The binder covers a largely helical face of a COX6B domain-containing protein from Echinostoma caproni. On this surface, leucine and aromatic side chains lie among charged ones, with loops bordering the helices. The binder is a nanobody, numbered sequentially along its chain.

Target sequence: MTFVPNDPRFPNTNQASNCRQNFVDYFRCKKLFGDDYPPCNYFHRAYHLICPRFWVEDWEAQMEEGTYPYKF

Starting binder: QVQLVESGGGLVQAGGSLKVSCAASGRTSSIDRLAWFRQAPGKEREFVSGIRWSGKTLYADSVKGRFTISRDNTKNTVSLQMDSLKPEDTAVYYCAAAELQPLSGGYLRLIVYWGQGTQVTVSS

Folding the sequences together gives this model.
Amino acid sequence: MTFVPNDPRFPNTNQASNCRQNFVDYFRCKKLFGDDYPPCNYFHRAYHLICPRFWVEDWEAQMEEGTYPYKF
Amino acid sequence: QVQLVESGGGLVQAGGSLKVSCAASGRTSSIDRLAWFRQAPGKEREFVSGIRWSGKTLYADSVKGRFTISRDNTKNTVSLQMDSLKPEDTAVYYCAAAELQPLSGGYLRLIVYWGQGTQVTVSS
């Protein structure tokens, strides 16, 4: 057997990174292209599909408050 | 890769005008938008103006009516004409380019390129 099962403490290697990248990219896209640029909506849809709902609620609240820790 | 080089910065008196330009080189065919940002001392970088591939423009409220963004379709160059300059316009002006890169599996990645900046100083 050339493959081992995934360790349950480490889920799919891209899931958390993929989620966060799409969340951050939505806001970066809007800052770069403006609020009225439809291709940015891809990132909004993606992070809503990929990310746990609790993370989205927390992170969106932090963005509204200006406390989410991301930079350009 | 894309490289951005700003030019045209300098010192100008309040009420005056200045034009800054940004030349994009490298793999520019996938660039979706060019934009200008600025950063004053002690402040965060802020959006100034952008132009979409369609030619649609966007301006921050603080510069509307005074700044005009334009693009030379033949040279991958974006320019920002700044009129009625005020001391509060003093900043380093940065050109930014962004592309939306498709990835396998139907995913999309945002890639952002920044220039080194050009100083604009408006004296009273």
């Amino acid at each position: 057997m050339t493959f081992v099962p995934n360790d349950p403490r480490f889920p799919n290697t891209n899931q958390a990174s993929n989620c966060r990248q799409n969340f951050v990219d939505y806001f970066r896209c809007k800052k770069l292209f403006g609020d009225d640029y439809p291709p940015c909506n891809y990132f909004h849809r993606a992070y809503h599909l990929i990310c746990p709902r609790f993370w989205v609620e927390d992170w969106e609240a932090q963005m509204e408050e200006g406390t989410y820790p991301y930079k350009f | 890769q894309v490289q951005l080089v700003e030019s045209g910065g300098g010192l100008v008196q309040a009420g005056g005008s200045l034009k800054v330009s940004c030349a994009a080189s490298g793999r520019t065919s996938s660039i979706d938008r060019l934009a200008w940002f600025r950063q004053a001392p002690g402040k965060e970088r802020e959006f100034v103006s952008g132009i979409r591939w369609s030619g649609k423009t966007l301006y921050a409220d603080s510069v509307k009516g005074r700044f005009t963004i334009s693009r030379d379709n033949t040279k991958n160059t974006v320019s920002l004409q700044m009129d009625s300059l005020k001391p509060e316009d003093t900043a380093v002006y940065y050109c930014a380019a962004a592309e939306l890169q498709p990835l396998s599996g139907g995913y999309l990645r945002l890639i952002v390129y920044w220039g080194q900046g050009t100083q604009v100083t408006v004296s009273s």

Every structure and outcome here is computational, so each verdict comes from a prediction and none from an assay. Each step alters the reference, meaning the best design so far, and is judged against it.

At the start, the binder's CDR3 loop lies against target Asp25, Arg28, Cys29, Leu32, Phe33, Tyr42 and Phe43. CDR1 also meets target Phe33, and CDR2 reaches target Asp36 and Tyr37. The binder's framework rests on target Lys31, Leu32 and Phe72.

Against the starting design, R52K with L110A likely loses on binding by a wide margin. In the reference, binder Arg52 in CDR2 hydrogen-bonds to the backbone of target Asp36 and lies against Tyr37, while binder Leu110 in CDR3 fits among target Asp25, Arg28, Cys29 and Phe43. The variant has no reliable pose. Lysine lacks arginine's flat hydrogen-bonding group and alanine fills far less space than leucine, so either could be responsible.

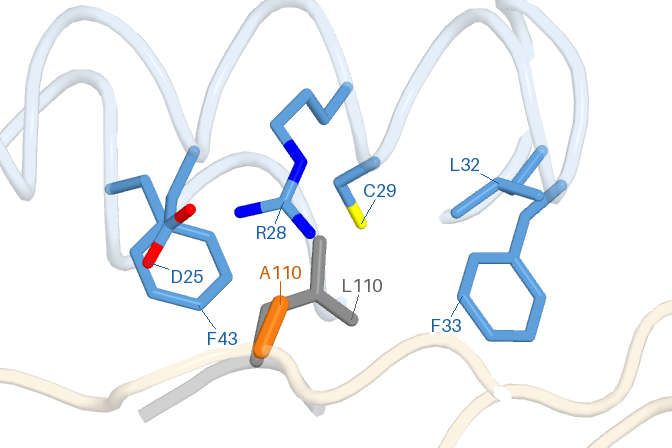
L110A beside target Asp25, Arg28, Cys29 and Phe43, with the variant laid onto the earlier pose, the old side chain in gray, the new one in orange and target residues in blue. Throughout, dashed lines are the polar contacts of just the one model drawn; the description keeps to bonds found in a majority of the models.

A98V, within the binder's CDR3, is predicted to disfavor binding to the target. Binder Ala98 rests its methyl group on target Phe33, and with valine the model cannot place the binder confidently. The space beside that ring probably has little room for a branched side chain, so alanine stays.

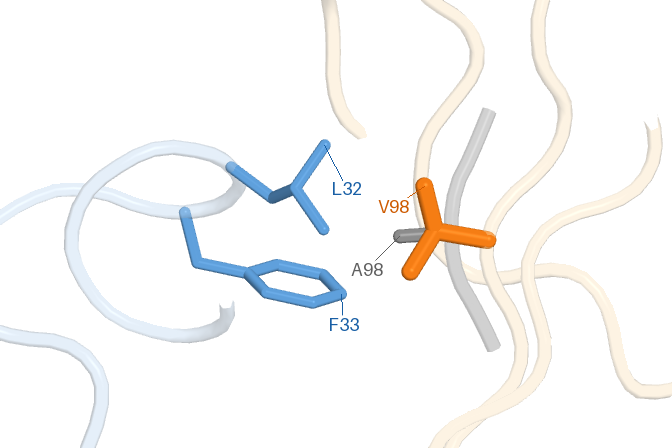
A98V beside target Leu32 and Phe33.

The binder bearing L58V, A96F and L110F is predicted to underperform the reference badly. Binder Leu58 in CDR2 only grazes target Phe33 and Gly34, and binder Ala96 in CDR3 just reaches target Leu32, whereas Leu110 is already well surrounded. No dependable pose emerges. The new phenylalanines may crowd the interface, but this step cannot separate the three changes.

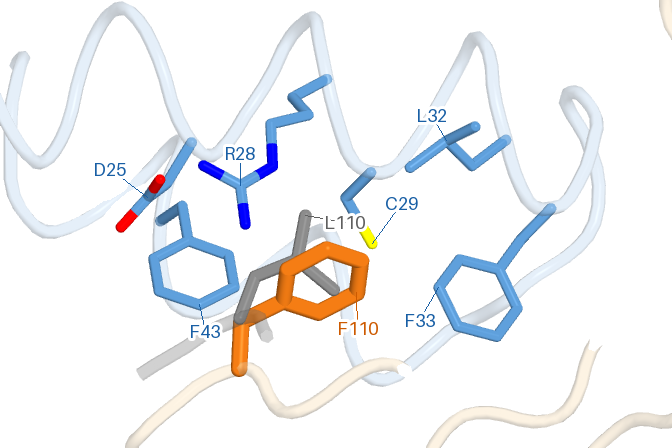
L110F among target Asp25, Arg28, Cys29, Leu32, Phe33 and Phe43.

Introduced into this binder, L110W is a large predicted setback for binding. Leucine's fit against target Asp25, Arg28, Cys29 and Phe43 gives way to a complex with no settled arrangement. Because this change comes alone, it shows that position 110 is sensitive. Tryptophan's rigid double ring is probably too large for the site.

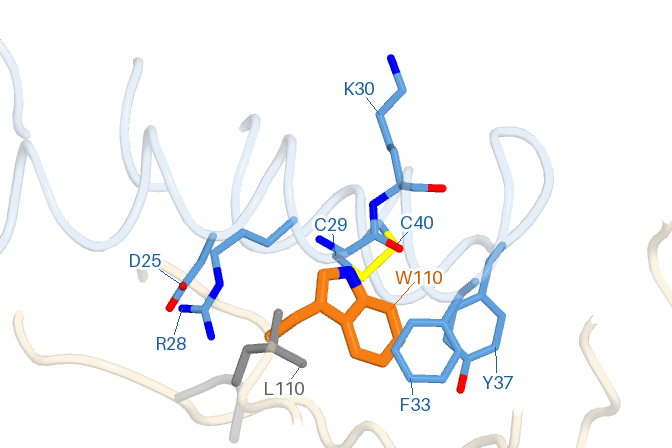
L110W, laid onto the earlier pose, near target Asp25, Arg28, Cys29, Phe33 and Tyr37.

Carrying L100I and Y107H, both in CDR3, the modelled complex appears more stable than the reference. Binder residue 100 trades its contact with target Phe43 for Tyr37 and Pro39. Binder Tyr107 only brushes target Asn18 and Tyr42, while the histidine replacing it forms a hydrogen bond to Tyr42. The smaller ring may put a polar atom at a better distance, although the gain belongs to the pair. Both changes enter the reference.

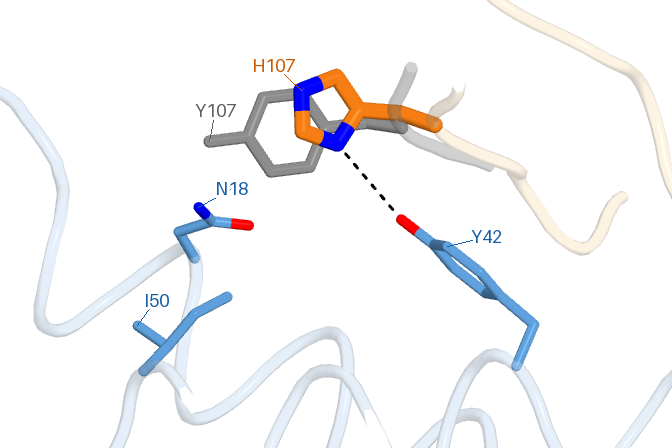
Y107H near target Asn18, Tyr42 and Ile50.

Swapped into the reference, A98L, I100V and G106R are expected to impair binding severely. Before these CDR3 changes, binder Ala98 sits against target Leu32 and Phe33, Ile100 meets target Tyr37 and Pro39, and Gly106 skims target Tyr42. Afterwards, the binder's position is uncertain. Crowding at 98 would agree with the valine result there, but a shorter side chain at 100 or the loss of a flexible glycine could also contribute.

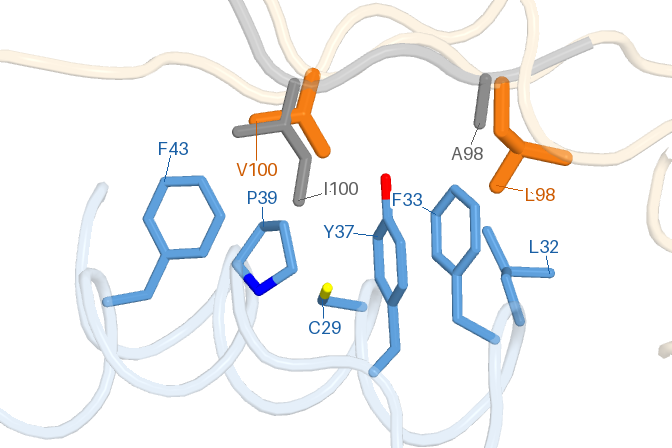
I100V and A98L near target Leu32, Phe33, Tyr37, Pro39 and Phe43.

Against the reference, R33T in CDR1 likely wins on binding by a wide margin. Binder Arg33 hydrogen-bonds to the backbone of target Leu32 and Phe33, and threonine keeps the bond to Leu32 while still lying against both residues. Nearby, binder Arg52 and Leu58 settle onto target Phe33, with Leu58 also meeting Gly34, though binder Asp32 loses a hydrogen bond to target Tyr37. A short polar side chain seems to satisfy the target's backbone while letting CDR2 close in. Thr33 is carried forward.

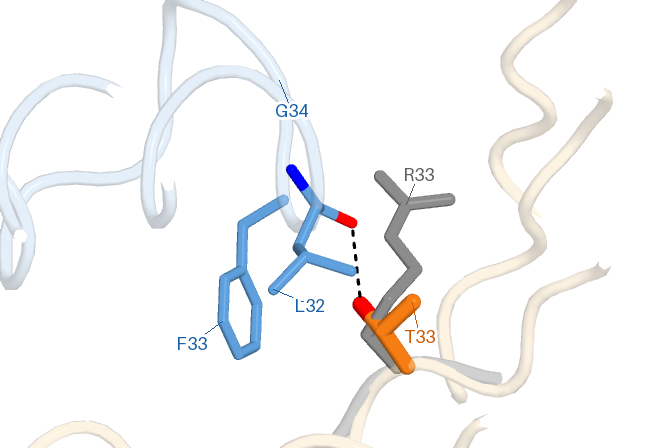
R33T beside target Leu32, Phe33 and Gly34.

Together, R52D, G106V and L108Q in the binding loops strongly disfavor binding in the prediction. In the reference, binder Arg52 hydrogen-bonds to the backbone of target Phe33 and lies against Phe33 and Tyr37. Binder Leu108 covers target Tyr42, which Gly106 only grazes. The variant yields no trustworthy pose. Aspartate cannot donate arginine's hydrogen bond, valine restricts the loop, and glutamine makes a nonpolar contact polar, so each is a plausible cause.

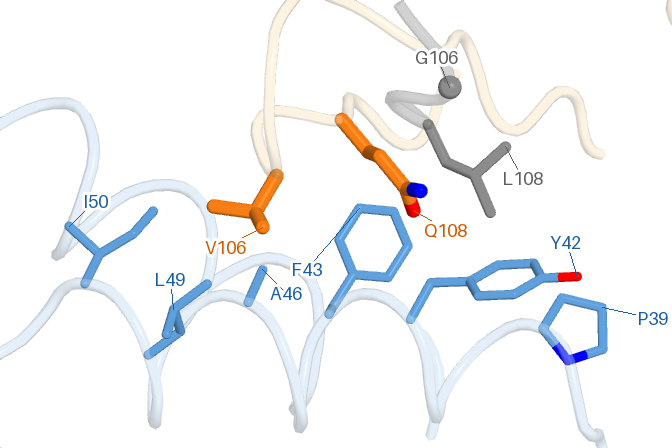
L108Q and G106V near target Pro39, Tyr42, Phe43 and Ala46.

The binder bearing S54D is predicted to perform much like the reference. Neither serine nor aspartate at this CDR2 position holds a steady contact with the target. Binder Trp53 gains a hydrogen bond to target Tyr37 while binder Thr33 loses its bond to target Leu32, and CDR3 contacts shift. These exchanges may cancel out, and the reference keeps serine.

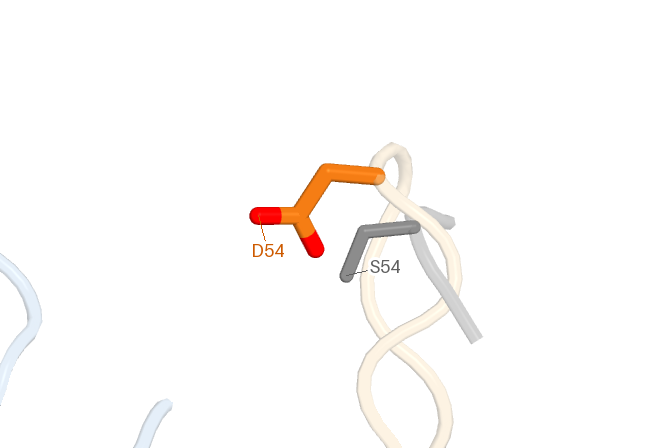
S54D, with no target residue close enough to be drawn.

Introduced together, L58F and L108Y are a predicted setback for binding. Each ring keeps the partners of the leucine it replaces: target Phe33 and Gly34 for binder residue 58, and target Tyr42 for residue 108. Binder Ile100 also gains target Tyr37, and binder Arg109 no longer sits close to the like charge of target Arg9. These contacts do not explain the loss, and neither change is kept.

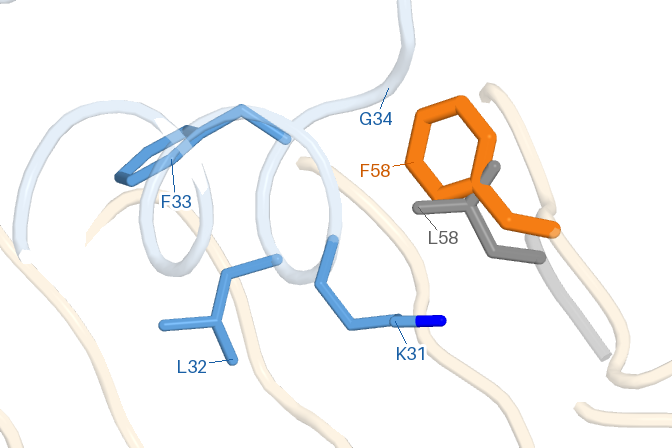
L58F beside target Lys31, Leu32, Phe33 and Gly34.

Carrying L110F alone, the modelled complex appears far less stable than the reference. Phenylalanine retains leucine's contacts with target Asp25, Arg28, Leu32, Phe33 and Phe43 and adds Cys29. Binder Phe47 gains target Leu32, but binder Ala98 loses it. Touching more of the target is evidently not enough. As with tryptophan, the likely problem is a rigid ring wedged into a site shaped for leucine.

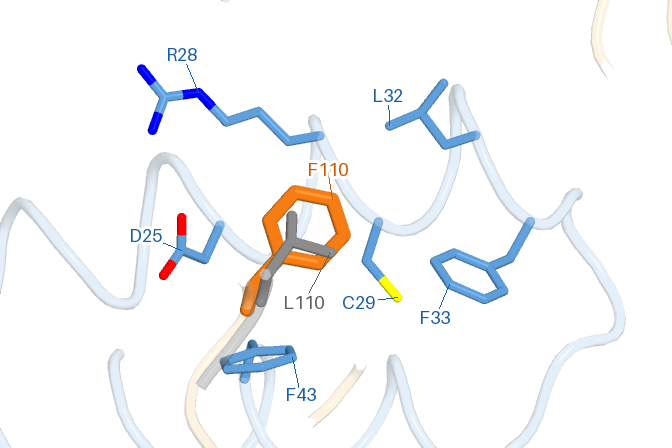
L110F among target Asp25, Arg28, Cys29, Leu32, Phe33 and Phe43.

Swapped into the reference, L58R is not expected to alter binding appreciably. Binder Leu58 lies on target Phe33 and Gly34. Arginine keeps Gly34 and gives up the ring contact, instead hydrogen-bonding to the backbone of target Lys31 and Leu32. Backbone carbonyls near a helix end are natural partners for arginine, and these bonds may simply offset the lost packing. Leucine stays.

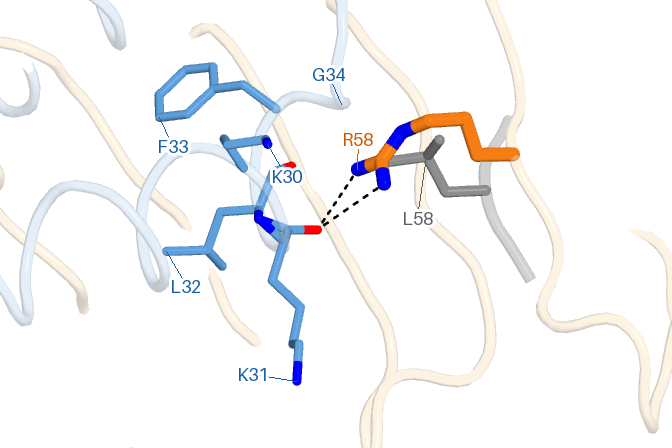
L58R beside target Lys31, Leu32, Phe33 and Gly34.

Against the reference, V112A in CDR3 likely loses heavily on binding. Binder Val112 makes only light contact with target Leu32, and alanine makes no steady contact at all. Binder Ala98 also loses target Leu32, and binder Leu110 exchanges target Phe33 for Cys29. The size of the loss suggests that valine helps support the surrounding nonpolar cluster, beyond what it touches directly.

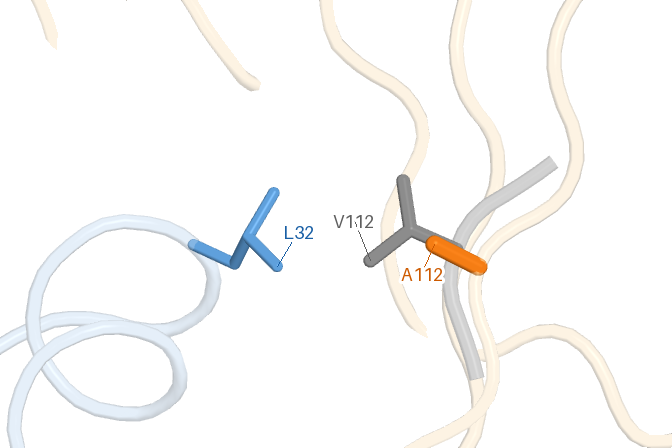
V112A beside target Leu32.

L58F, I100L and V112I, all within the binding loops, together favor binding in the prediction. Binder Phe58 keeps target Phe33 and Gly34. Binder Ile100 by now lies against target Phe33, Pro39 and Phe43, and the restored leucine adds Cys29. Binder Ile112 makes firm contact with target Leu32, which valine only brushes. Fuller nonpolar packing is a reasonable explanation, though no single change can take the credit. All three enter the reference. Phe58 is therefore acceptable here, which casts suspicion on L108Y in the earlier pair without isolating it.

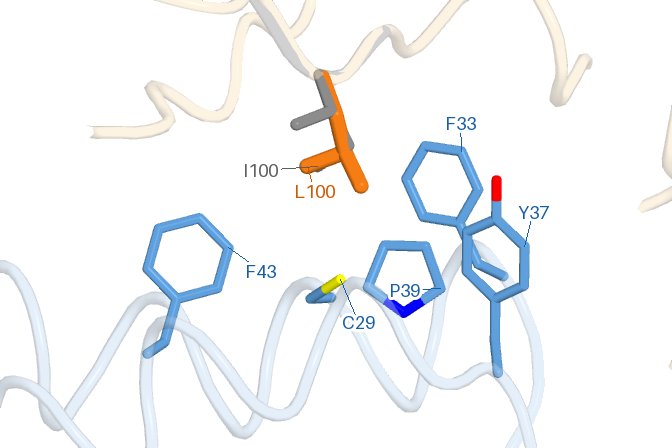
I100L among target Cys29, Phe33, Tyr37, Pro39 and Phe43.

The binder bearing S30R, L34M and S104P is predicted to match the reference. Binder positions 30 and 34 in CDR1 and 104 in CDR3 have no steady target contact before or after. The added charge, flexible methionine and rigid proline apparently leave the interface undisturbed, and none is adopted.

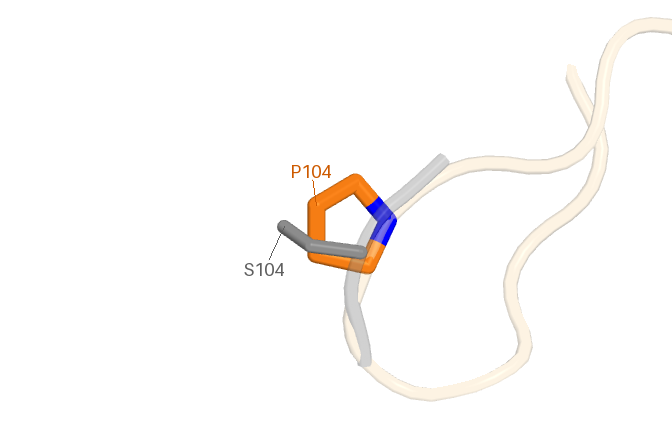
S104P, with the old binder laid onto the new pose and no target residue close enough to be drawn.

Introduced into this binder, T57R is a neutral change for predicted binding. Although it sits next to binder Phe58 in CDR2, neither threonine nor the much longer arginine steadily reaches the target. The side chain probably points away from the interface, and threonine stays.

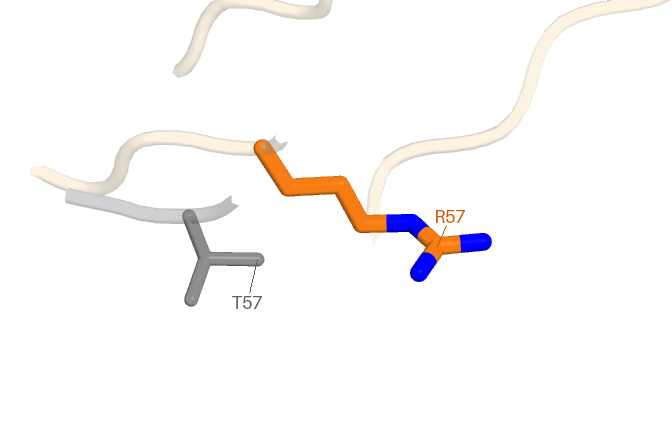
T57R, with no target residue near enough to appear.

Carrying L108I, the modelled complex appears about as stable as the reference. Isoleucine covers target Tyr42 as leucine does. Binder Asp32 gains a hydrogen bond to target Tyr37 and binder Leu110 picks up target Phe43, without a net benefit. This contact seems to accept either branching pattern in an aliphatic side chain of this size. The reference keeps leucine.

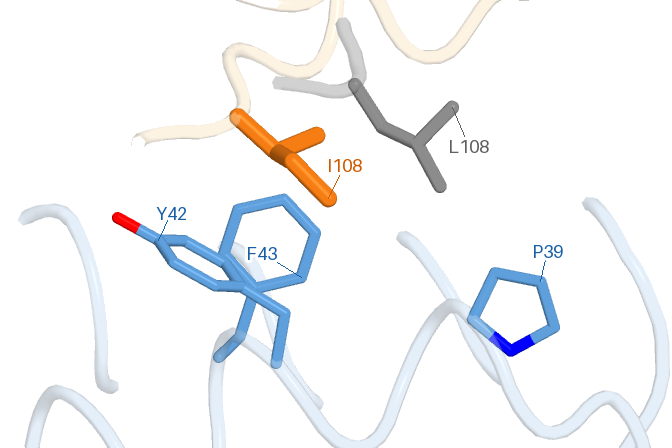
L108I beside target Pro39, Tyr42 and Phe43.

Swapped into the current reference, S54D is not expected to alter binding. Binder residue 54 again stays clear of the target. Binder Trp53 once more gains a hydrogen bond to target Tyr37, while binder Thr33 loses its packing against target Leu32. Ties in two backgrounds suggest that the target is indifferent to a negative charge here, and serine remains.

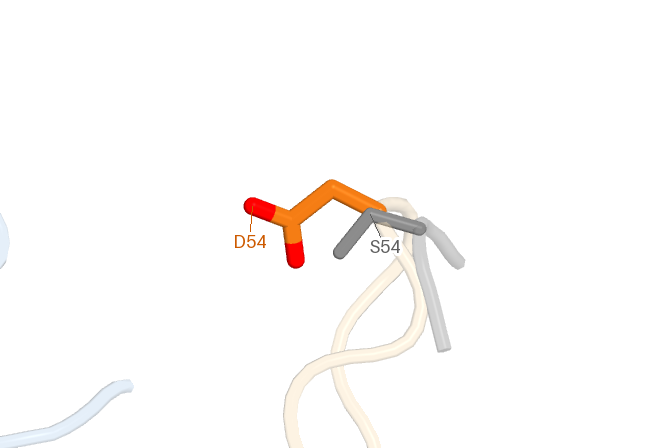
S54D, with the old binder laid onto the new pose and no target residue within drawing range.

Against the reference, H107F with I112V likely loses on binding. Phenylalanine cannot make binder His107's hydrogen bond to target Tyr42 and instead lies against target Pro5, Asn6 and Asp7. Valine at binder position 112 returns to a glancing contact with target Leu32. Both changes remove features that arrived in improving steps, but their shares of the loss cannot be separated. Neither is kept.

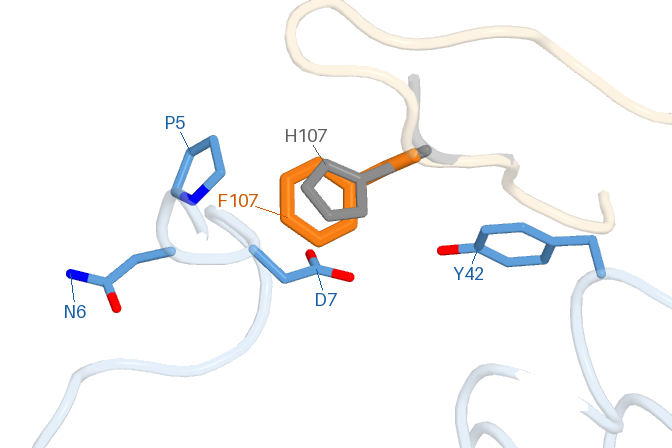
H107F near target Pro5, Asn6, Asp7 and Tyr42, with the old binder laid onto the new pose.

The best design overall is the reference formed by L58F, I100L and V112I. It differs from the start by R33T, L58F, Y107H and V112I, since position 100 has returned to leucine. It is predicted to bind far better than the starting design, with a confidently modelled interface.

Final binder: QVQLVESGGGLVQAGGSLKVSCAASGRTSSIDTLAWFRQAPGKEREFVSGIRWSGKTFYADSVKGRFTISRDNTKNTVSLQMDSLKPEDTAVYYCAAAELQPLSGGHLRLIIYWGQGTQVTVSS

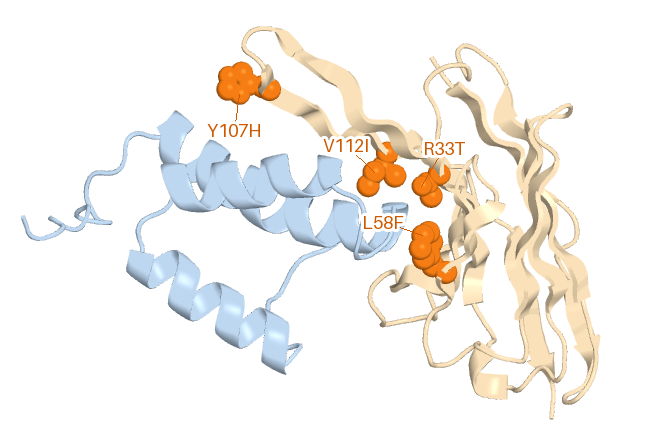
The whole final complex, with the target in pale blue, the binder in pale orange and the side chains that differ from the start as orange spheres.

The predictions favor a binder that closely encloses target Leu32 and Phe33. At binder position 110 they favor leucine, against those residues and target Asp25 and Arg28. Position 98 suits a small alanine, and 112 needs a branched nonpolar side chain, with isoleucine in the best design. At 33, threonine's short reach to the backbone of target Leu32 gives the only gain traceable to a single change.

Around that core, the favored design places binder Leu100 against target Cys29, Phe33, Pro39 and Phe43. Target Tyr42 takes a hydrogen bond from binder His107 and nonpolar cover from leucine or isoleucine at 108. Binder position 58 accepts leucine, phenylalanine or arginine. Binder Arg52 bonds to the backbone of target Phe33 and is prudent to retain, though it is never changed alone. The framework contributes too, with binder Phe37 and Trp114 on target Phe72, binder Phe47 on target Lys31, and a salt bridge from binder Glu44 to target Lys71.

The predictions argue against aromatic rings at binder position 110, added bulk at 98 and shrinking 112 to alanine. Changes at 30, 34, 54, 57 and 104, which make no steady contact, bring no predicted gain. What the models favor on this surface is closely fitted nonpolar side chains, supported by hydrogen bonds to the target's backbone and to Tyr42.